Target, holo-[acyl-carrier-protein] synthase from Levilactobacillus brevis: MIYGTGIDITDLKRVQRVVERQPRFLTKVLTPNERVDYQKLSGQRALEFIAGRWSAKESYSKAMGTGIGATVTFQDIEIRDNDAGRPVVRRQPFGGIAHVSISHTETVVMTQVILERGNESW

Starting binder: DIKKRVLISVGEEIAKNYTEEGLKIAFEILKKYFGEDKAKEMVQFLRDSGGDANMFLAVYVYN

Computed backbone of the complex, before any changes:
Amino acid sequence: MIYGTGIDITDLKRVQRVVERQPRFLTKVLTPNERVDYQKLSGQRALEFIAGRWSAKESYSKAMGTGIGATVTFQDIEIRDNDAGRPVVRRQPFGGIAHVSISHTETVVMTQVILERGNESW
Amino acid sequence: DIKKRVLISVGEEIAKNYTEEGLKIAFEILKKYFGEDKAKEMVQFLRDSGGDANMFLAVYVYN
Repeated sequence: MIYGTGIDITDLKRVQRVVERQPRFLTKVLTPNERVDYQKLSGQRALEFIAGRWSAKESYSKAMGTGIGATVTFQDIEIRDNDAGRPVVRRQPFGGIAHVSISHTETVVMTQVILERGNESW
Repeated sequence: DIKKRVLISVGEEIAKNYTEEGLKIAFEILKKYFGEDKAKEMVQFLRDSGGDANMFLAVYVYN
């Protein structure tokens, strides 16, 4: 059963300016493990990574219906690539299954999160 | 905490009405609670983020 869905579109140049102006954006948005992944990247790929994770966590919060704030924070959601290079939600506050998709052009990133809950039982 | 509530209020108001007039008001409010240098930094961040309240709150409010 689909619990919720969320989408987000984020301008890459906006994220670039924010990261350059306030590097704390990275540590606020990315979990420690995601920061390890980020640090292996450079240039455009690094920008796409942080913008993708920001956007995906925005989509996640929309799917939850709560927004991100005091109750659910960016650190509560961890998204890392699997061996095939596809993003997977590794840790989250939602008790069901989260699906994430991340795509980008040269100028924007678009993400979708679908939260689903199995039949909980009887 | 009054400072946290001020930041949330400023971020939300700018997201609703992203104008130069709104940014001037935000600057004066932020200057009162955080000082001129910090207020300049915060207003520049609001410009860089295009008035995105969530980005502003992520940097200045949420842990």

Every structure and effect reported here comes from computational prediction, not from measurement.

## Mutant 1

With glutamine in place of Phe45 and arginine in place of Asn54, the binder underperforms its starting sequence in silico. Phe45, in helix 3, rests against the target's Val18 and Gln22, which glutamine only grazes. In helix 4, arginine trades Asn54's hydrogen bond to target Glu58 for a salt bridge. Binder Glu41 also loses its hydrogen bond to target Gln22. The new charge pair may not repay the lost packing, so the starting design remains the reference.

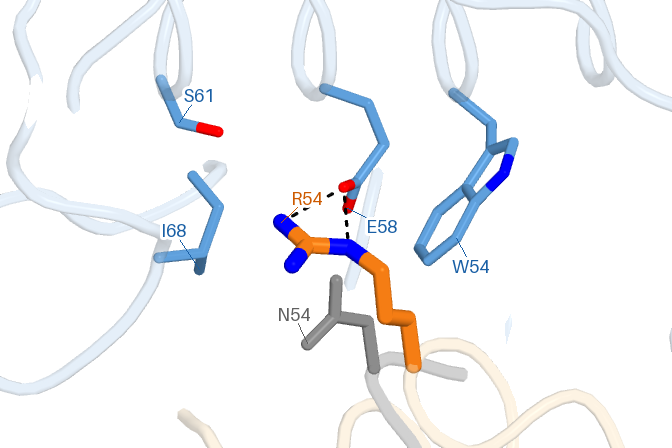
Arginine in place of Asn54 near target Trp54 and Glu58, with the old side chain gray, the new one orange and target residues blue. These views use one predicted model apiece and draw its polar contacts as dashes; the text follows the consensus of the predictions, so the two can differ.

## Mutant 2

Glutamine in place of Met55 and histidine in place of Tyr62 give a much poorer predicted binder, with no reliable placement on the target. In the reference, Met55 of helix 4 lies against the target's Arg14, Phe25 and Trp54, and the loop residue Tyr62 against its Ile68 and Gly69. A polar amide plausibly suits that aromatic patch less well than methionine does.

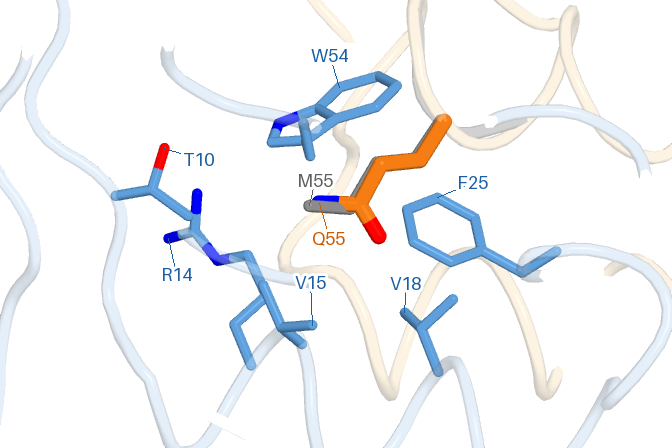
Glutamine in place of Met55, overlaid on the reference pose, with target Arg14, Phe25 and Trp54.

## Mutant 3

This mutant has tyrosine in place of Lys38 and glutamine in place of Gly50, and it outperforms the reference in silico. Tyrosine removes a helix 3 positive charge from beside the target's Arg24, though it scarcely meets that residue. In the following loop, Gln50 hydrogen-bonds to target Arg17, whereas glycine only brushed Arg14. Binder Tyr60 loses its hydrogen bond to target Gln22. Relief of charge repulsion is a plausible contributor, but neither mutation is tested alone. Both carry forward.

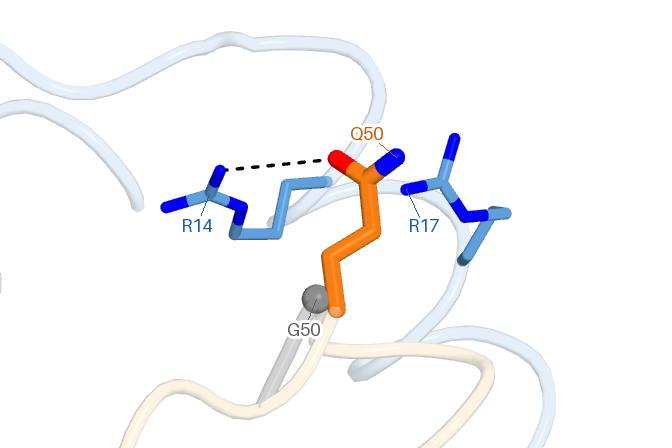
Glutamine in place of Gly50, with target Arg14 and Arg17.

## Mutant 4

Histidine in place of Phe45, with isoleucine in place of Val59, makes a far poorer predicted binder. Histidine keeps the packing on the target's Val18 and Gln22 and adds a hydrogen bond to the latter. Isoleucine, in helix 4, extends from target Phe25 to Gln22 and Arg24, while binder Tyr62 loses its backbone hydrogen bond to target Lys28. These contacts do not readily explain so large a drop.

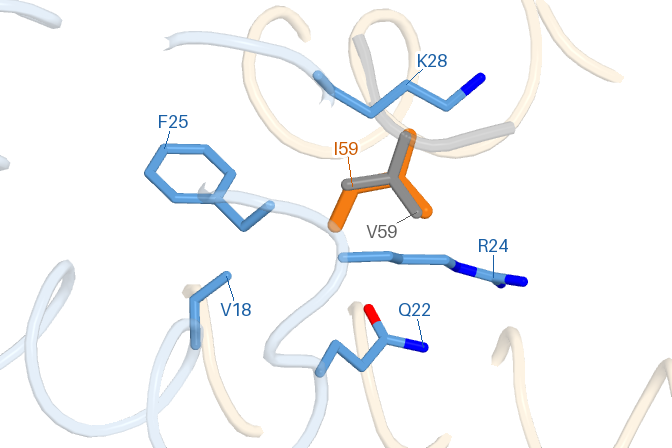
Isoleucine in place of Val59, with target Gln22, Arg24 and Phe25.

## Mutant 5

Carrying tryptophan in place of Gln44 and methionine in place of Phe45, the binder underperforms in silico. Gln44, in helix 3, leans on the target's Arg21, but tryptophan finds no lasting partner. Methionine still covers target Val18 and Gln22, although binder Glu41 loses its bond to Gln22. Either lost interaction could matter.

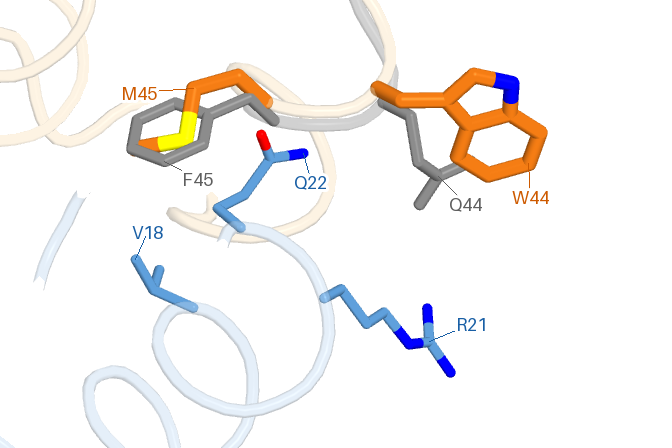
Tryptophan in place of Gln44 and methionine in place of Phe45, with target Val18, Arg21 and Gln22.

## Mutant 6

Alanine in place of Asp52 and glutamine in place of Asn54 yield a much poorer predicted binder, whose position on the target is uncertain. The loop residue Asp52 forms a salt bridge with target Arg14, which alanine cannot do. Glutamine keeps Asn54's amide but holds it one carbon farther out, perhaps spoiling the fit against target Trp54 and Glu58.

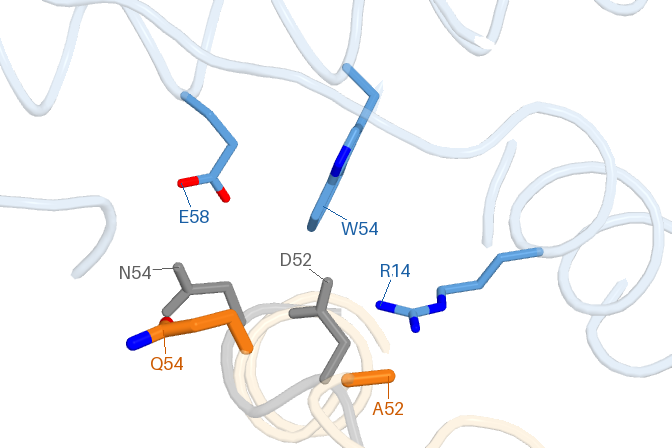
Alanine in place of Asp52 and glutamine in place of Asn54, with target Arg14, Trp54 and Glu58.

## Mutant 7

Lysine in place of Ile25 and histidine in place of Tyr62 produce a better predicted binder. Binder position 25, in helix 2, has no persistent target contact before or after. His62 retains the backbone hydrogen bond to target Lys28, the hydrogen bond to Ile68's backbone and the packing on Ile68, giving up only Gly69. The contacts leave the gain unexplained, but histidine is tolerated here, which points toward Gln55 as the trouble in mutant 2. This becomes the reference.

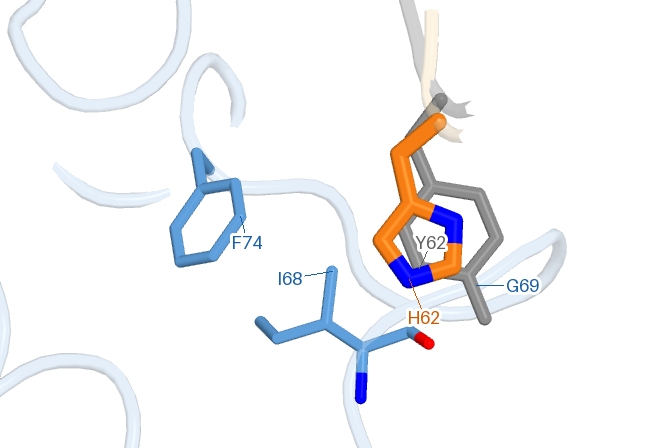
Histidine in place of Tyr62, with target Ile68, Gly69 and Phe74.

## Mutant 8

With glutamate in place of Asp48 and aspartate in place of Ala58, the mutant underperforms badly in silico, and no trustworthy complex emerges. Asp48, in helix 3, lies against the target's Arg17 and Arg21, making a backbone hydrogen bond to the first and a salt bridge to the second. Glutamate preserves the charge but changes its reach. Ala58, in helix 4, faces target Trp54 and Phe74, where burying a carboxylate is probably costly.

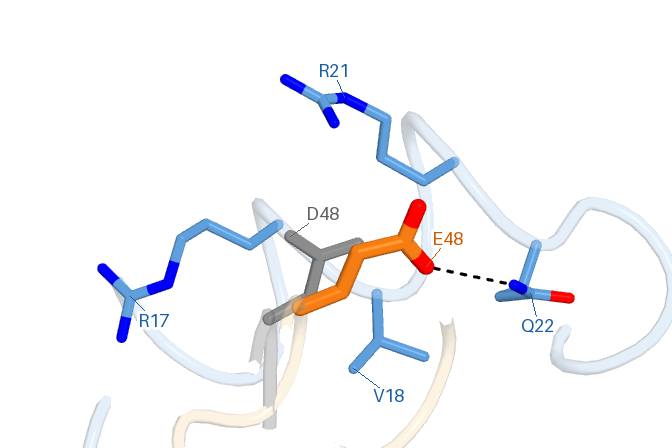
Glutamate in place of Asp48, with target Arg17, Val18 and Arg21.

## Mutant 9

Threonine in place of Asp48 and glycine in place of Asp52 make a far poorer predicted binder. It has no dependable pose to inspect, but the mutations remove the carboxylates that pair with target Arg21 and Arg14. This arginine-rich helix of the target may need some negative charge opposite it.

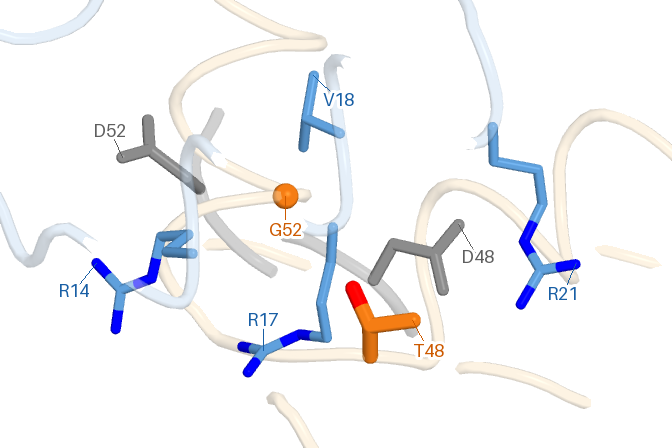
Threonine in place of Asp48 and glycine in place of Asp52, overlaid on the reference pose, with target Arg14, Arg17 and Arg21.

## Mutant 10

Threonine in place of Asp48, now with aspartate in place of Asn54, also underperforms by a wide margin in silico. Threonine touches the target's Arg17, Val18 and Arg21, but the salt bridge and backbone hydrogen bond are gone. Asp54 stays against target Trp54 while putting a negative charge where asparagine hydrogen-bonded to Glu58. Lost attraction and new repulsion probably both contribute.

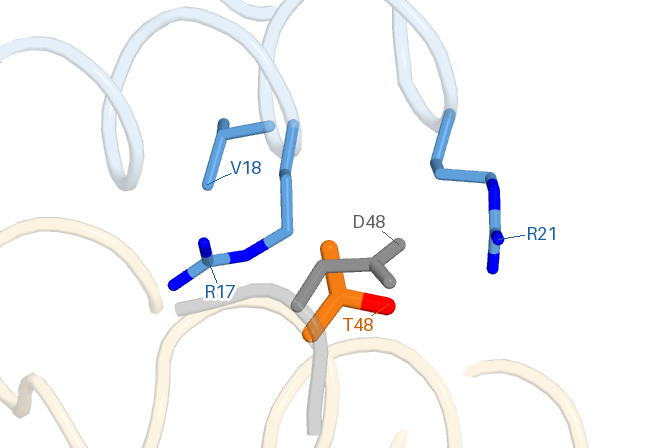
Threonine in place of Asp48, with target Arg17, Val18 and Arg21.

## Mutant 11

Asparagine in place of Phe45 and leucine in place of Met55 give a much poorer predicted binder. Asparagine hydrogen-bonds to the target's Gln22 but leaves Val18, which leucine picks up alongside methionine's former partners. Binder Ala58, Val59 and His62 gain contacts, while Asp48, Ser49 and Asp52 lose their bonds to target Arg17 or Arg14. Even a hydrophobic replacement at position 55 does not preserve the interface in this pairing.

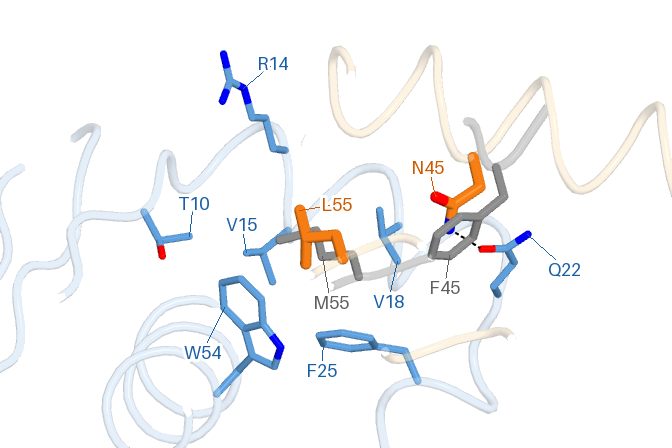
Asparagine in place of Phe45 and leucine in place of Met55, with target Val18, Gln22, Phe25 and Trp54.

## Mutant 12

Given aspartate in place of Glu41 and asparagine in place of Asp48, the binder heavily underperforms in silico. The shorter Asp41, in helix 3, keeps the salt bridge to target Arg24 but no longer bonds to Gln22. Asn48 replaces the salt bridge to target Arg21 with hydrogen bonds to Arg21 and Gln22. Binder Gln50 and Val59 also lose contacts. Neutral hydrogen bonds may be a weak substitute for that charge pair.

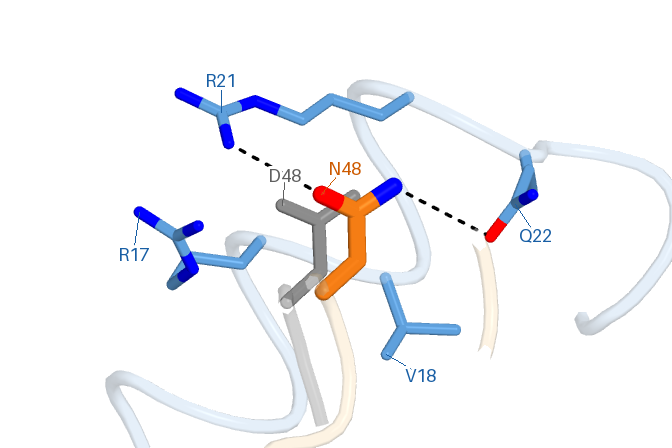
Asparagine in place of Asp48, with target Arg17, Arg21 and Gln22.

## Mutant 13

Tryptophan in place of Tyr38 and tyrosine in place of Val59 make a poorer predicted binder. Tryptophan loses the faint contact with target Arg24. Tyr59 keeps valine's packing on target Gln22 and Phe25, reaches Arg24, and hydrogen-bonds to Gln22 and, through backbone, to Lys28. However, binder Glu41 and His62 lose their own bonds to Gln22 and Lys28, so the large ring seems to displace interactions as it adds them.

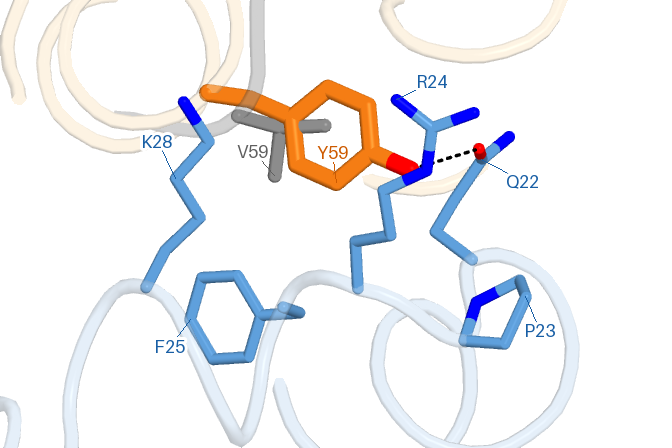
Tyrosine in place of Val59, with target Gln22, Arg24, Phe25 and Lys28.

## Mutant 14

The mutant with glutamate in place of Ala58 and glutamine in place of Val59 underperforms severely in silico. The glutamate sits against the target's Trp54 and Phe74, probably a poor environment for a charge. Gln59 gains a backbone hydrogen bond to target Lys28 but abandons Gln22 and Phe25. Binder Phe45 now reaches Phe25, while Glu41, Gln50 and His62 lose hydrogen bonds.

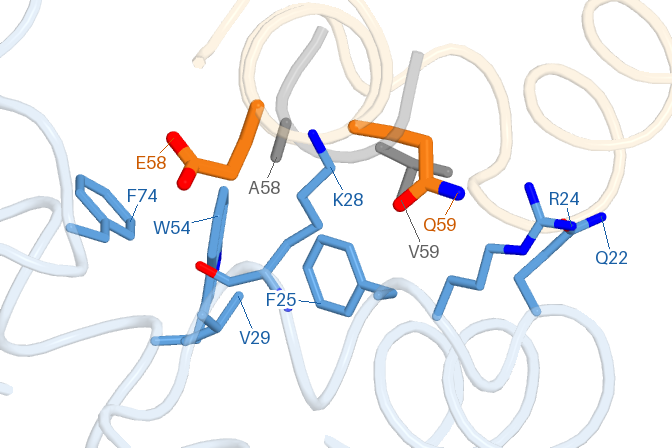
Glutamate in place of Ala58 and glutamine in place of Val59, with target Phe25, Lys28, Trp54 and Phe74.

## Mutant 15

Serine in place of Glu41 and threonine in place of Met55 result in a far poorer predicted binder. Serine holds neither target Gln22 nor Arg24. The binder shifts, with Thr55 meeting the target's Phe25, Trp54 and Phe74 and hydrogen-bonding to Trp54 and Glu58. Binder Asp48 gains a salt bridge to target Arg17, but Ser49 and Asp52 lose their bonds to Arg14. The shorter side chains seem unable to maintain the original seating.

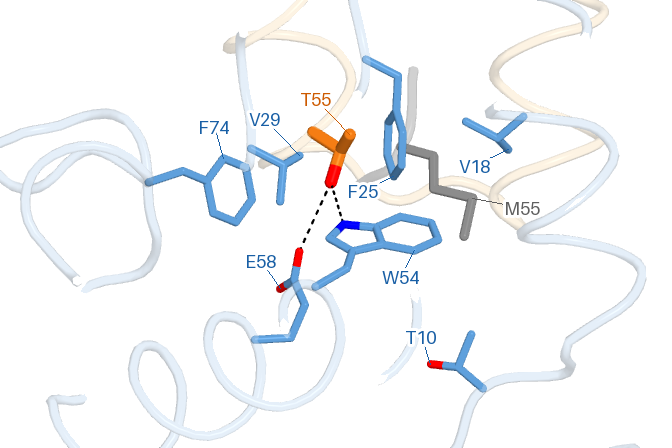
Threonine in place of Met55, with target Phe25, Trp54, Glu58 and Phe74.

## Mutant 16

With tryptophan in place of Asp48 and serine in place of Met55, the design is a much poorer predicted binder and cannot be placed reliably. Tryptophan cannot form the salt bridge to target Arg21, and serine is probably too small and polar to cover target Phe25 and Trp54.

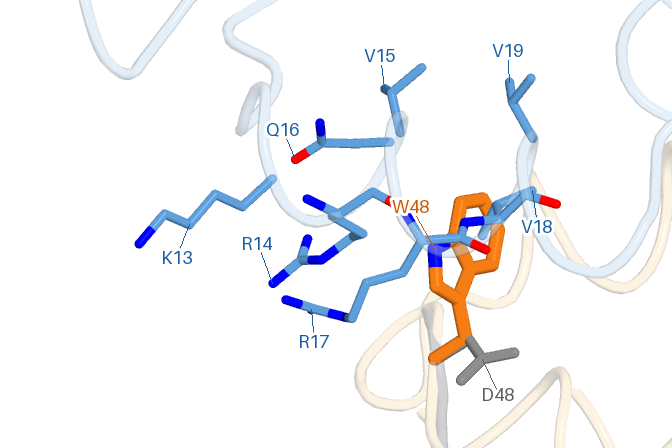
Tryptophan in place of Asp48, overlaid on the reference pose, with target Arg14, Arg17 and Val18.

## Mutant 17

Arginine in place of Met55 and phenylalanine in place of His62 greatly underperform in silico, leaving the binding mode unresolved. Arginine would bring a positive charge into a largely nonpolar site bordered by target Arg14. Phenylalanine lacks the side-chain donor that histidine or tyrosine can offer the backbone of target Ile68. Either could be responsible.

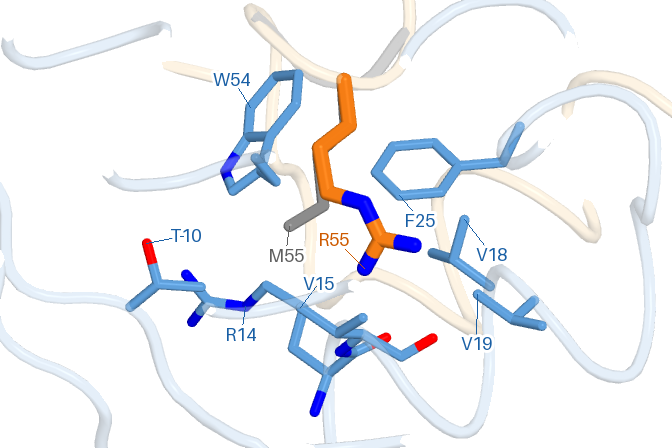
Arginine in place of Met55, overlaid on the reference pose, with target Arg14, Phe25 and Trp54.

## Mutant 18

With glycine in place of Gln50 and asparagine in place of Leu57, the binder outperforms the reference in silico. Restoring glycine gives up hydrogen bonds to target Arg14 and Arg17, and position 57, in helix 4, makes no sustained target contact either way. Binder Ser49, Asp52 and Met55 also let go of Arg14, while Asp48 gains packing on target Val18. The contacts do not account for the improvement, though they suggest that bonds to Arg14 are dispensable. Both mutations are kept.

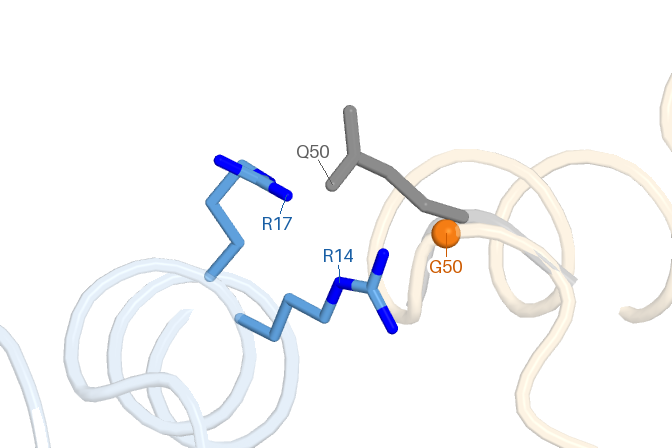
Glycine in place of Gln50, with target Arg14 and Arg17.

## What the predictions favor

Mutant 18 is the best design, a far better predicted binder than the start, with a confidently modelled interface. It differs from the start by Lys25, Tyr38, Asn57 and His62.

Final binder: DIKKRVLISVGEEIAKNYTEEGLKKAFEILKKYFGEDYAKEMVQFLRDSGGDANMFNAVYVHN

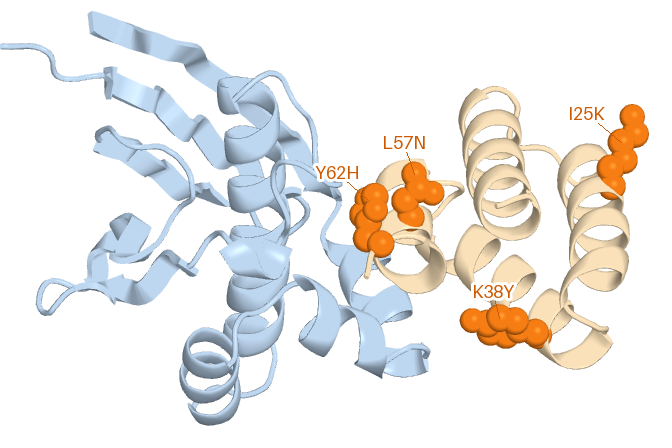
The final complex, with the target pale blue, the binder pale orange and side chains that differ from the start as orange spheres.

Because the mutations come in pairs, individual preferences remain inferences. On binder helix 3, the predictions favor acids facing the target's arginines: Asp48 for Arg21, and Glu41 for Arg24, with enough length to reach Gln22 too. Between them, Gln44 rests on target Arg21, and Phe45 supplies a nonpolar ring for Val18 and Gln22.

On helix 4, they favor hydrophobic side chains against the target's aromatic patch: flexible Met55 on Phe25 and Trp54, small Ala58 on Trp54 and Phe74, and compact Val59 on Phe25. Binder Asn54 offers a short, neutral hydrogen-bond donor to target Glu58, and position 62 suits a polar ring able to bond to the backbone of target Ile68.

The changes to avoid are removing or lengthening the acid at binder position 48, putting polar or charged groups at 45, 55 or 58, enlarging 59, and placing like charges beside target Arg24 or Glu58. Extra hydrogen bonds alone do not make a better predicted binder, particularly when they cost existing packing or charge pairing.